The target was a response regulatory domain-containing protein from Bacteroidales.

Target sequence: MEAAPNWSGKIILVVEDDKFTSFIIQNFLQKTQATIYSASNGEQAVELALKHQPDVILMDIKMPGISGIEATQRIREYMPNTIIIAQTAFVSETDKANAINAGCNEFITKPLSSEKVLGTIARYL

Starting antibody Fv, numbered sequentially along each chain: VH: QVQLVQSGAEVKKPGSSVKVSCKASGYTFTNYYINWVRQAPGQGLEWMGRIYPEDDSTDYNGKFKGRVTITADKSTSTAYMELSSLRSEDTAVYYCARAKRWTKMIEYWGQGTLVTVSS VL: DIVMTQTPLSLPVTPGEPASISCRSSKSVLYLKYINALYWYLQKPGQSPQLLIYQASKRYSGVPDRFSGSGSGTDFTLKISRVEAEDVGVYYCAQNLETPETFGGGTKVEIK

The predicted pose of the binder on its target:
């Protein structure tokens, strides 16, 4: 078993409207020593991103209210360099293109695993 | 390419009105603010107001006290600024400028329109 | 209204030498914890203004790295590490935290 990466001093924002999924993702990140903020909708995602200036955002694309796409666009106007990783189910090439065009750096496909989440974030931290 | 092309110079008498146009191209007109900023000869920049063409919402500098009206025509991708009750101190170059939706950061400026107010 | 005060009003420079321009706002222009609603523009002779720096310190696309901005809250500085002939013009700081948006009085940079 490999040791968890050490991201002490790093800030990660998790955006997920499903409480169970959010809890699972936060549990994957627990041993990294990163500071974790959690948002349950797109409006809250924008607020917490601007307030806390995270190094990485895990952005659920499909959410009620403003979508992860719109949230990404808004965040990108303020924070052109922040790493935004989309989390998504199996989706069309059109959906992937929309996420990239909105400013996402990468995707993680559901179902999520500790390996996928930590491995993808590690490429940017 | 984003372009903002303004109407030509105008000479006006005190008490009249002027309406300056700003034709936008190279982007989705309704997704960005158009600001109006003026510059009197030898002076600095003065923000007059802005419009968000998607919903026609406006913000004005209260210094102009209702003398300024900013409008947009989505069908022609053109913004307008009308300044009424002109005075000699309104002689200036008038710029339109495109700004982002959320930050309101002004990125692109028109070429400017000289309005001269004299008797 | 937030008053923006620039110094100096005029700044003659020798090509290749540094230049420094100060901007002070009458009220903090810090949005939330980290975002200064503070901008620097250059108006070259006979031209429209152009954006150089946003959020106090970030260079706009295509702006040379000899331009740098610093400061937070109420006190801001624009520096040009080595002035070139194409850098002449009037520099303006501006805030857009509150309406009306306001500009500094300008600093004229010219070659002596």
């Amino acid at each position: 078993m490999e040791a968890a990466p050490n991201w002490s001093g790093k800030i990660i924002l998790v955006v997920e409207d499903d409480k169970f999924t959010s809890f699972i993702i936060q549990n994957f990140l627990q041993k990294t020593q990163a500071t974790i903020y959690s948002a349950s909708n797109g409006e809250q995602a924008v607020e917490l991103a601007l307030k806390h200036q995270p190094d990485v955002i895990l952005m659920d694309i499909k959410m009620p209210g403003i979508s992860g796409i719109e949230a990404t666009q808004r965040i990108r106007e303020y924070m052109p360099n922040t790493i935004i990783i989309a989390q998504t189910a199996f989706v069309s090439e059109t959906d992937k293109a929309n996420a990239i065009n909105a400013g996402c750096n990468e995707f993680i496909t559901k179902p999520l695993s500790s390996e996928k989440v930590l491995g993808t974030i590690a490429r940017y931290l | 390419q984003v372009q903002l092309v303004q109407s030509g110079a105008e000479v006006k008498k005190p008490g009249s009105s002027v309406k300056v146009s700003c034709k936008a191209s190279g982007y989705t007109f309704t997704n960005y603010y158009i600001n109006w900023v003026r510059q009197a000869p030898g002076q600095g920049l003065e923000w007059m107001g802005r419009i968000y063409p998607e919903d026609d919402s406006t913000d004005y500098n209260g210094k102009f006290k209702g003398r300024v009206t900013i409008t947009a025509d989505k069908s022609t991708s053109t913004a307008y600024m009308e300044l009424s009750s002109l005075r000699s101190e309104d002689t200036a170059v008038y710029y339109c400028a495109r700004a982002k939706r959320w930050t309101k950061m002004i990125e692109y400026w028109g070429q400017g329109t000289l309005v001269t107010v004299s008797s | 209204d937030i008053v923006m005060t620039q110094t100096p009003l005029s700044l003659p420079v020798t090509p290749g030498e540094p230049a420094s321009i100060s901007c002070r706002s009458s009220k903090s222009v810090l949005y939330l914890k980290y975002i200064n609603a503070l901008y620097w523009y250059l108006q070259k002779p006979g031209q429209s203004p152009q954006l150089l720096i946003y959020q106090a310190s970030k260079r706009y696309s295509g702006v040379p790295d000899r331009f740098s901005g610093s400061g937070s809250g109420t006190d801001f500085t624009l520096k040009i590490s080595r002035v070139e002939a194409e850098d002449v013009g009037v520099y303006y700081c501006a805030q857009n935290l509150e309406t009306p948006e306001t500009f500094g009085g300008g600093t004229k940079v010219e070659i002596k």

All structures and binding effects described here came from computational prediction, not from laboratory measurement.

The first round tried heavy T103D + light L32F. Heavy T103 had rested against target E77 and Y78, hydrogen-bonding to E77 through its backbone, while light L32 had touched target L50. The variant was dropped, as it was predicted to bind far worse. It could not be placed reliably on the target. An aspartate beside E77 may have caused charge repulsion, though the larger light F32 could also have contributed.

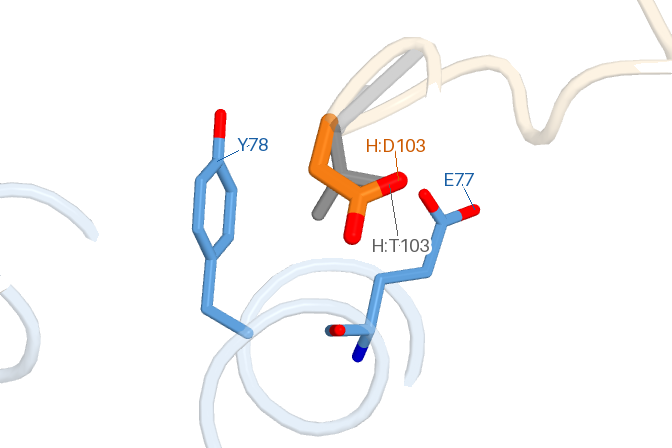
Heavy T103D is overlaid on the earlier pose near target E77 and Y78, with the old side chain gray, the new one orange and target residues blue. Each close-up shows one of several predicted models, with close polar atoms joined by dashes; only those that persist from model to model count as bonds in the text.

Round two made heavy T103S alone, at the same position beside target E77 and Y78. Put simply, the binder was predicted to stick more tightly, and it became the incumbent. Serine kept the backbone bond to E77 and the contact with Y78, while light K58 gained a hydrogen bond to target Q53. Removing threonine's methyl group may have let the loop settle more comfortably against the helix.

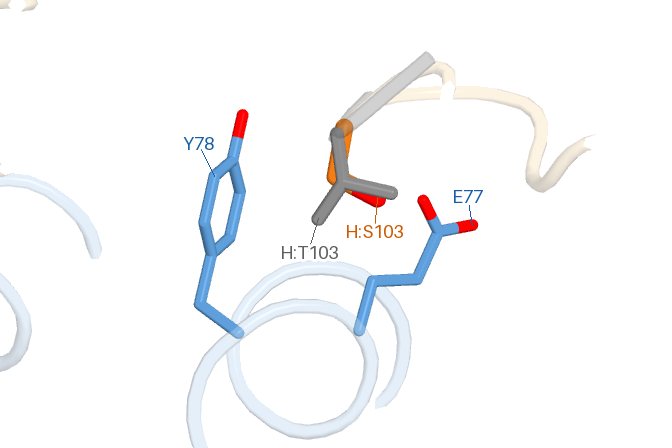
Heavy T103S is shown with target E77 and Y78.

Next came heavy W102K + light Y34Q. Heavy W102 had lain against target R74 and E77, its backbone bonded to E77, and light Y34 had touched target K51. The predicted binding call was a large loss. No dependable pose emerged. Replacing a broad ring with a positive charge beside R74 was plausibly unfavorable, but neither substitution was tested alone.

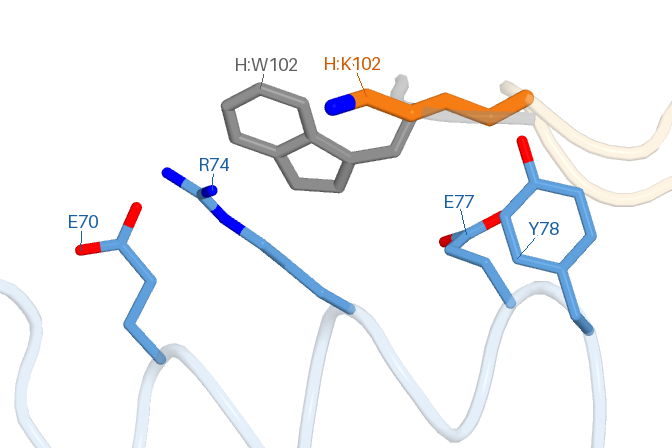
Heavy W102K is shown with target E70, R74, E77 and Y78.

Round four combined heavy S103F + light L32F + light Y34N. The serine had engaged target E77 and Y78, the leucine had grazed L50, and the tyrosine had met K51. This variant was discarded, with much weaker modelled binding. Its position on the target was uncertain. Phenylalanine may have been too bulky where serine had fitted, although the light-chain substitutions could have shared the blame.

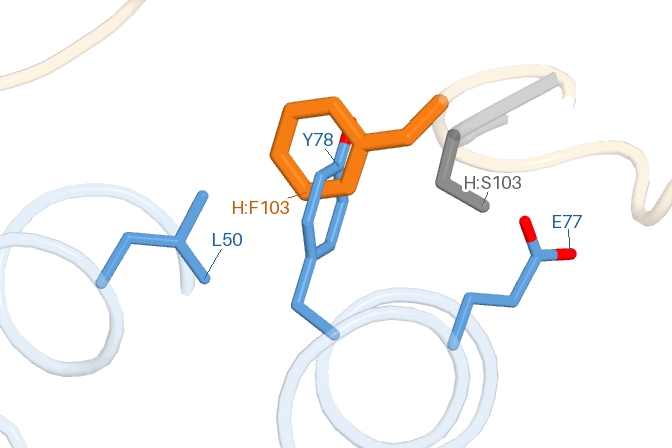
Heavy S103F is overlaid on the earlier pose beside target L50, E77 and Y78.

Heavy K100A + light Y34A shortened two side chains that had touched target E77 and K51, respectively. In short, the binder was expected to hold less tightly, so the incumbent stayed. Both alanines still reached those partners, while light K58 lost its bond to target Q53. The small, nonpolar side chains probably gave up contact surface without offering polar interactions in return.

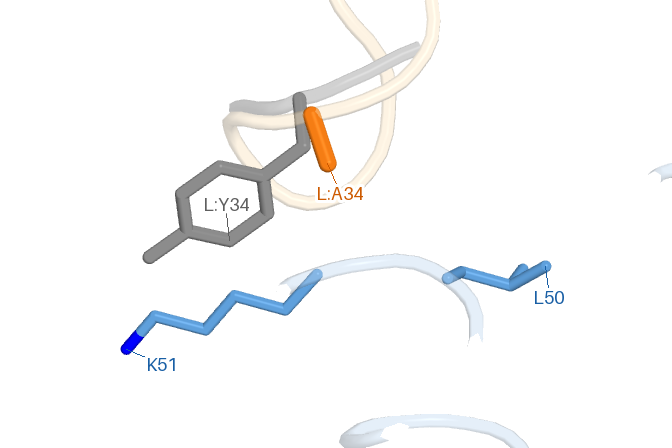
Light Y34A is shown with target L50 and K51.

Round six introduced heavy K100L + light Y34W + light I35P. The lysine had contacted target E77, the tyrosine K51, and the isoleucine both L50 and Y78. The computed verdict on binding was a large loss. Heavy L100 and light P35 kept the old partners, and light W34 shifted to target L50 and Q53, hydrogen-bonding to the latter. These contacts did not explain the decline, though proline may have strained the loop.

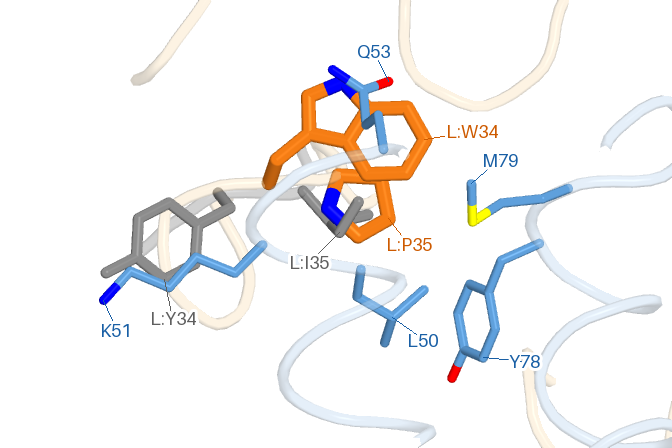
Light Y34W + light I35P are shown with target L50, K51, Q53, Y78 and M79.

Heavy W102H then changed only the ring lying against target R74 and E77. The variant was set aside, since it was predicted to bind worse. Histidine preserved both contacts and the backbone bond to E77, and heavy S103 even gained a hydrogen bond to that glutamate. The likely cost was ring area, as tryptophan offers a broader, more electron-rich face to a neighboring arginine.

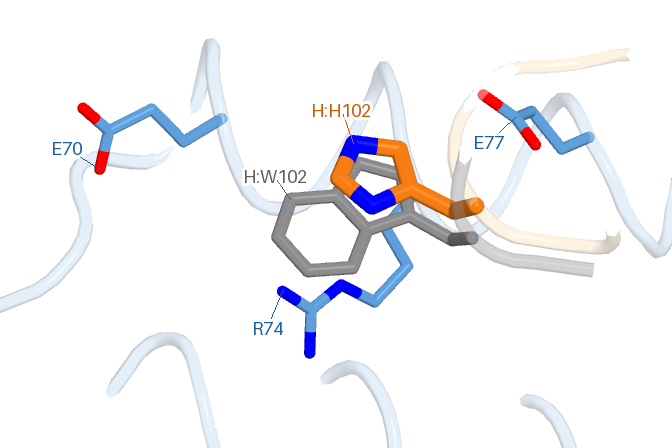
Heavy W102H is shown with target E70, R74 and E77.

Round eight paired heavy S103F + light Q55V. The serine had sat against target Y78 with a backbone bond to E77, and the glutamine had hydrogen-bonded to the backbone of Y78. Put simply, the predicted grip was far weaker. No convincing pose was found. Phenylalanine may have crowded the helix, and valine's side chain could not have supplied glutamine's hydrogen bond.

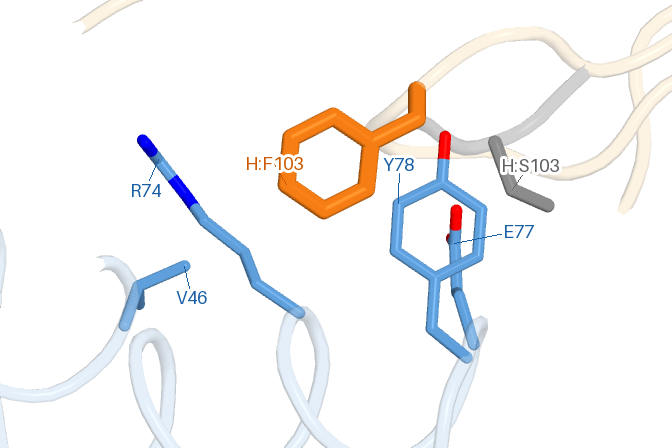
Heavy S103F is shown with target V46, R74, E77 and Y78.

Light Q55Y, on its own, replaced the glutamine bonded to the backbone of target Y78. The modelled binding call was a large loss. Tyrosine leaned on Y78 and bonded to the backbone of target E77 instead, while light K58 lost its bond to target Q53. This suggested that the site suited the size and reach of an amide, and that one hydrogen bond could not simply stand in for another.

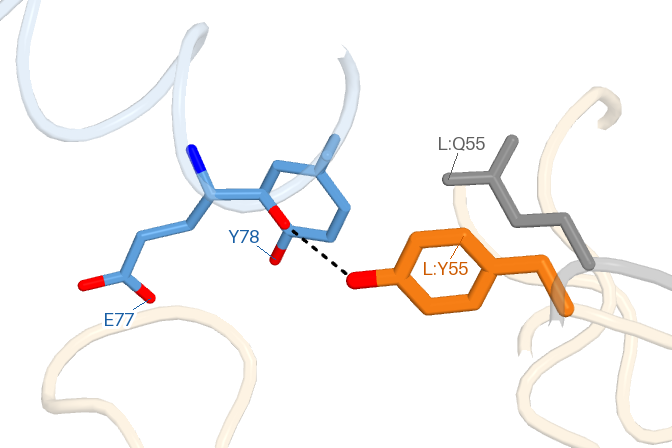
Light Q55Y is shown with target E77 and Y78.

Round ten tried heavy K100H + light Q55W + light K58H. Heavy K100 had touched target E77, and both light-chain residues had bonded to the backbone of target Y78, with K58 also reaching Q53. The variant was rejected, with far poorer predicted binding. It had no trustworthy placement. Disturbing both light-chain bonds to Y78 was a plausible cause, consistent with the cost of a ring at light position 55 in the previous round.

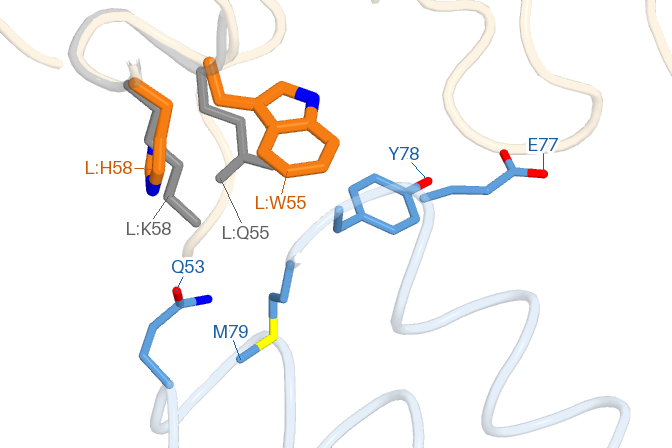
Light Q55W + light K58H are overlaid on the earlier pose with target Q53, E77, Y78 and M79.

Heavy K100T + light Y31K altered residues that had rested on target E77 and Y78, respectively. In plain terms, the binder was predicted to stick less tightly. Threonine still met E77, but light K31 only brushed Y78, and light K58 lost its bond to Q53. New contacts formed from heavy W102 to target E70, light Y34 to L50 and light Q55 to Y78. They may not have made up for the lost aromatic packing at light position 31.

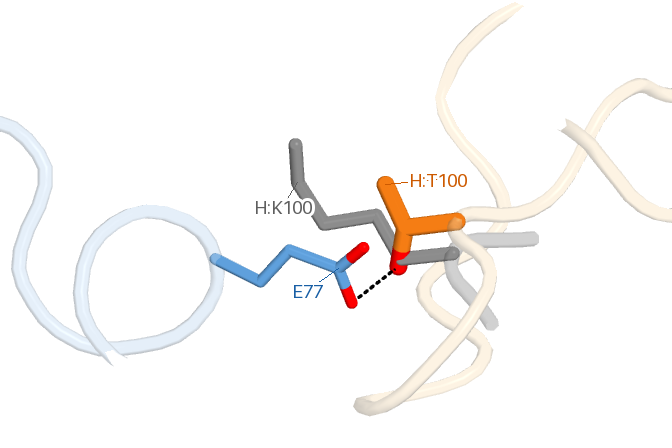
Heavy K100T is shown with target E77.

Round twelve brought heavy K100R + light Y34S + light Y54W. The old residues had touched target E77, K51 and P80, respectively, with light Y54 reaching from the framework. The predicted binding call was a gain, and all three substitutions joined heavy T103S in the incumbent.

Each new residue kept the old contact and added something. Heavy R100 hydrogen-bonded to the backbone of target E77, light S34 bonded to that of L50, and light W54 extended onto Y78. Light L32 also settled against target E47 and L50. Better backbone bonding and wider aromatic coverage probably helped, though no single substitution could be credited. The bond from light K58 to target Q53 disappeared here too, so it was apparently dispensable.

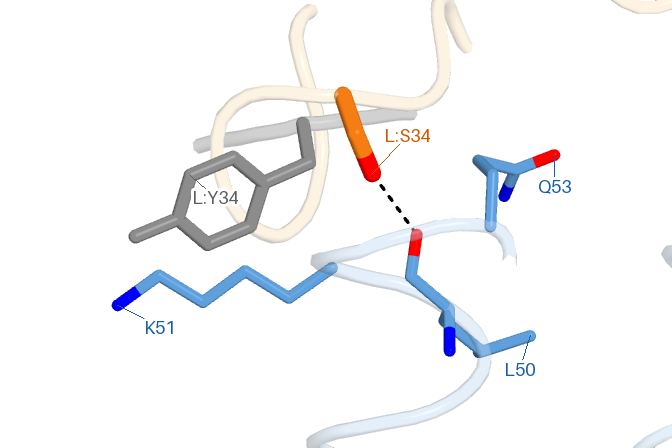
Light Y34S is shown with target L50, K51 and Q53.

Light S34H + light W54V revisited the serine engaging target L50 and K51 and the tryptophan covering Y78 and P80. The variant was dropped, as computed binding was far worse. Histidine bonded to the backbone of K51 and touched Q53, but valine made no lasting contact. Heavy R100 and light Q55 lost their bonds to the target backbone, and light L32 left target E47. Removing the large ring may have unsettled the wider interface, although histidine could also have shifted it.

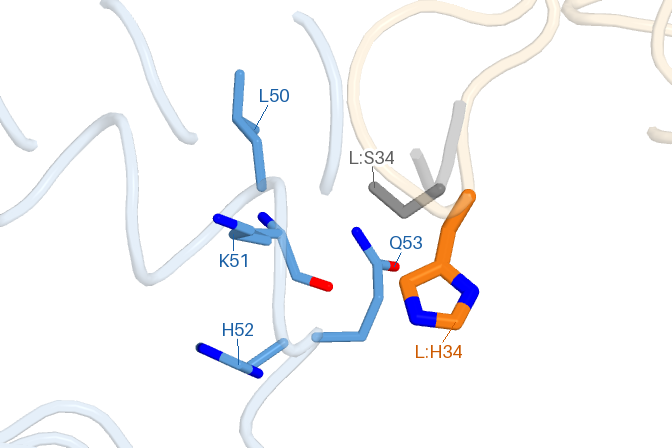
Light S34H is shown with target L50, K51, H52 and Q53.

Heavy M105L + light K33E changed two residues that had made no consistent contact with the target. Put simply, the binder was expected to hold more tightly, and it became the incumbent. Heavy L105 still had no stable contact, light E33 grazed target K51, and light S34 gained a bond to the backbone of K51. Swapping a positive charge for a negative one near that lysine may have helped, but an indirect effect of the leucine remained possible.

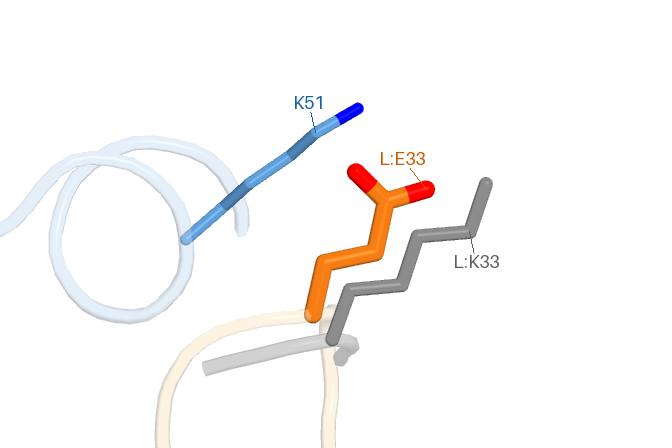
Light K33E is shown with target K51.

Round fifteen tested heavy E54K + light I35L. The glutamate had lacked any regular target contact, while the isoleucine had nestled against target L50 and Y78. The predicted binding call was a loss, and the incumbent stood. Leucine kept both partners, but light Y31 lost target Y78 and light L32 lost E47. Its different branching may have displaced these neighbors, though the heavy-chain charge reversal could also have mattered.

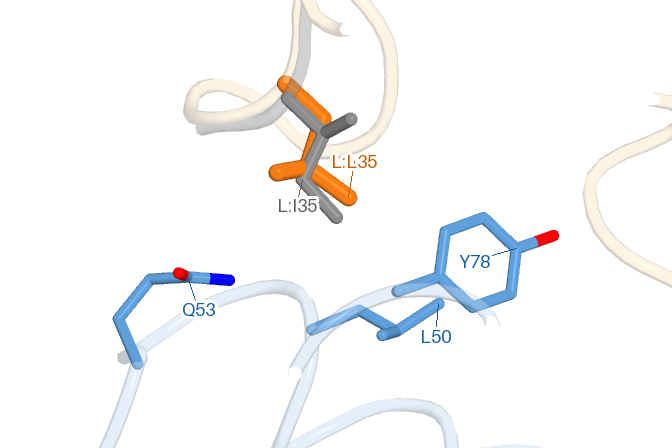
Light I35L is shown with target L50, Q53 and Y78.

The best design overall carried heavy K100R + T103S + M105L and light K33E + Y34S + Y54W. It was predicted to bind far better than the starting antibody, with a confidently modelled interface.

Final sequence: VH: QVQLVQSGAEVKKPGSSVKVSCKASGYTFTNYYINWVRQAPGQGLEWMGRIYPEDDSTDYNGKFKGRVTITADKSTSTAYMELSSLRSEDTAVYYCARARRWSKLIEYWGQGTLVTVSS VL: DIVMTQTPLSLPVTPGEPASISCRSSKSVLYLESINALYWYLQKPGQSPQLLIWQASKRYSGVPDRFSGSGSGTDFTLKISRVEAEDVGVYYCAQNLETPETFGGGTKVEIK

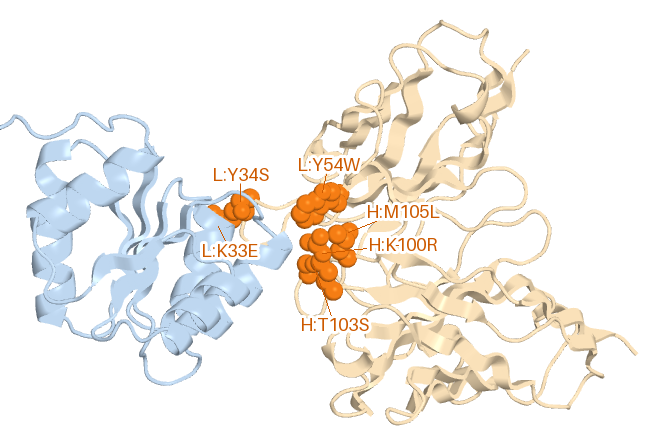
The whole final complex is shown with the target pale blue, the binder pale orange and the side chains that differ from the start as orange spheres.

The predictions favored a binder that gripped target E77 and Y78 at the end of one helix, together with L50 and K51 on another. On the heavy chain, that meant arginine at 100 reaching the E77 backbone, a broad tryptophan at 102 against R74, and a small serine at 103. The heavy-chain backbone at 101 to 103 also bonded to E77.

On the light chain, the favored design surrounded target Y78 with Y31, I35 and W54, while polar Q55 and K58 bonded to its backbone. Hydrophobic light L32 covered target L50, small polar S34 bonded to the backbone of L50 and K51, and acidic E33 lay near K51.

The predictions argued most directly against a smaller ring at heavy 102 and a bulky aromatic at light 55. With less certainty, because the substitutions came in combinations, they also disfavored bulk or negative charge at heavy 103, losing the rings at light 31 and 54, and reshaping light I35.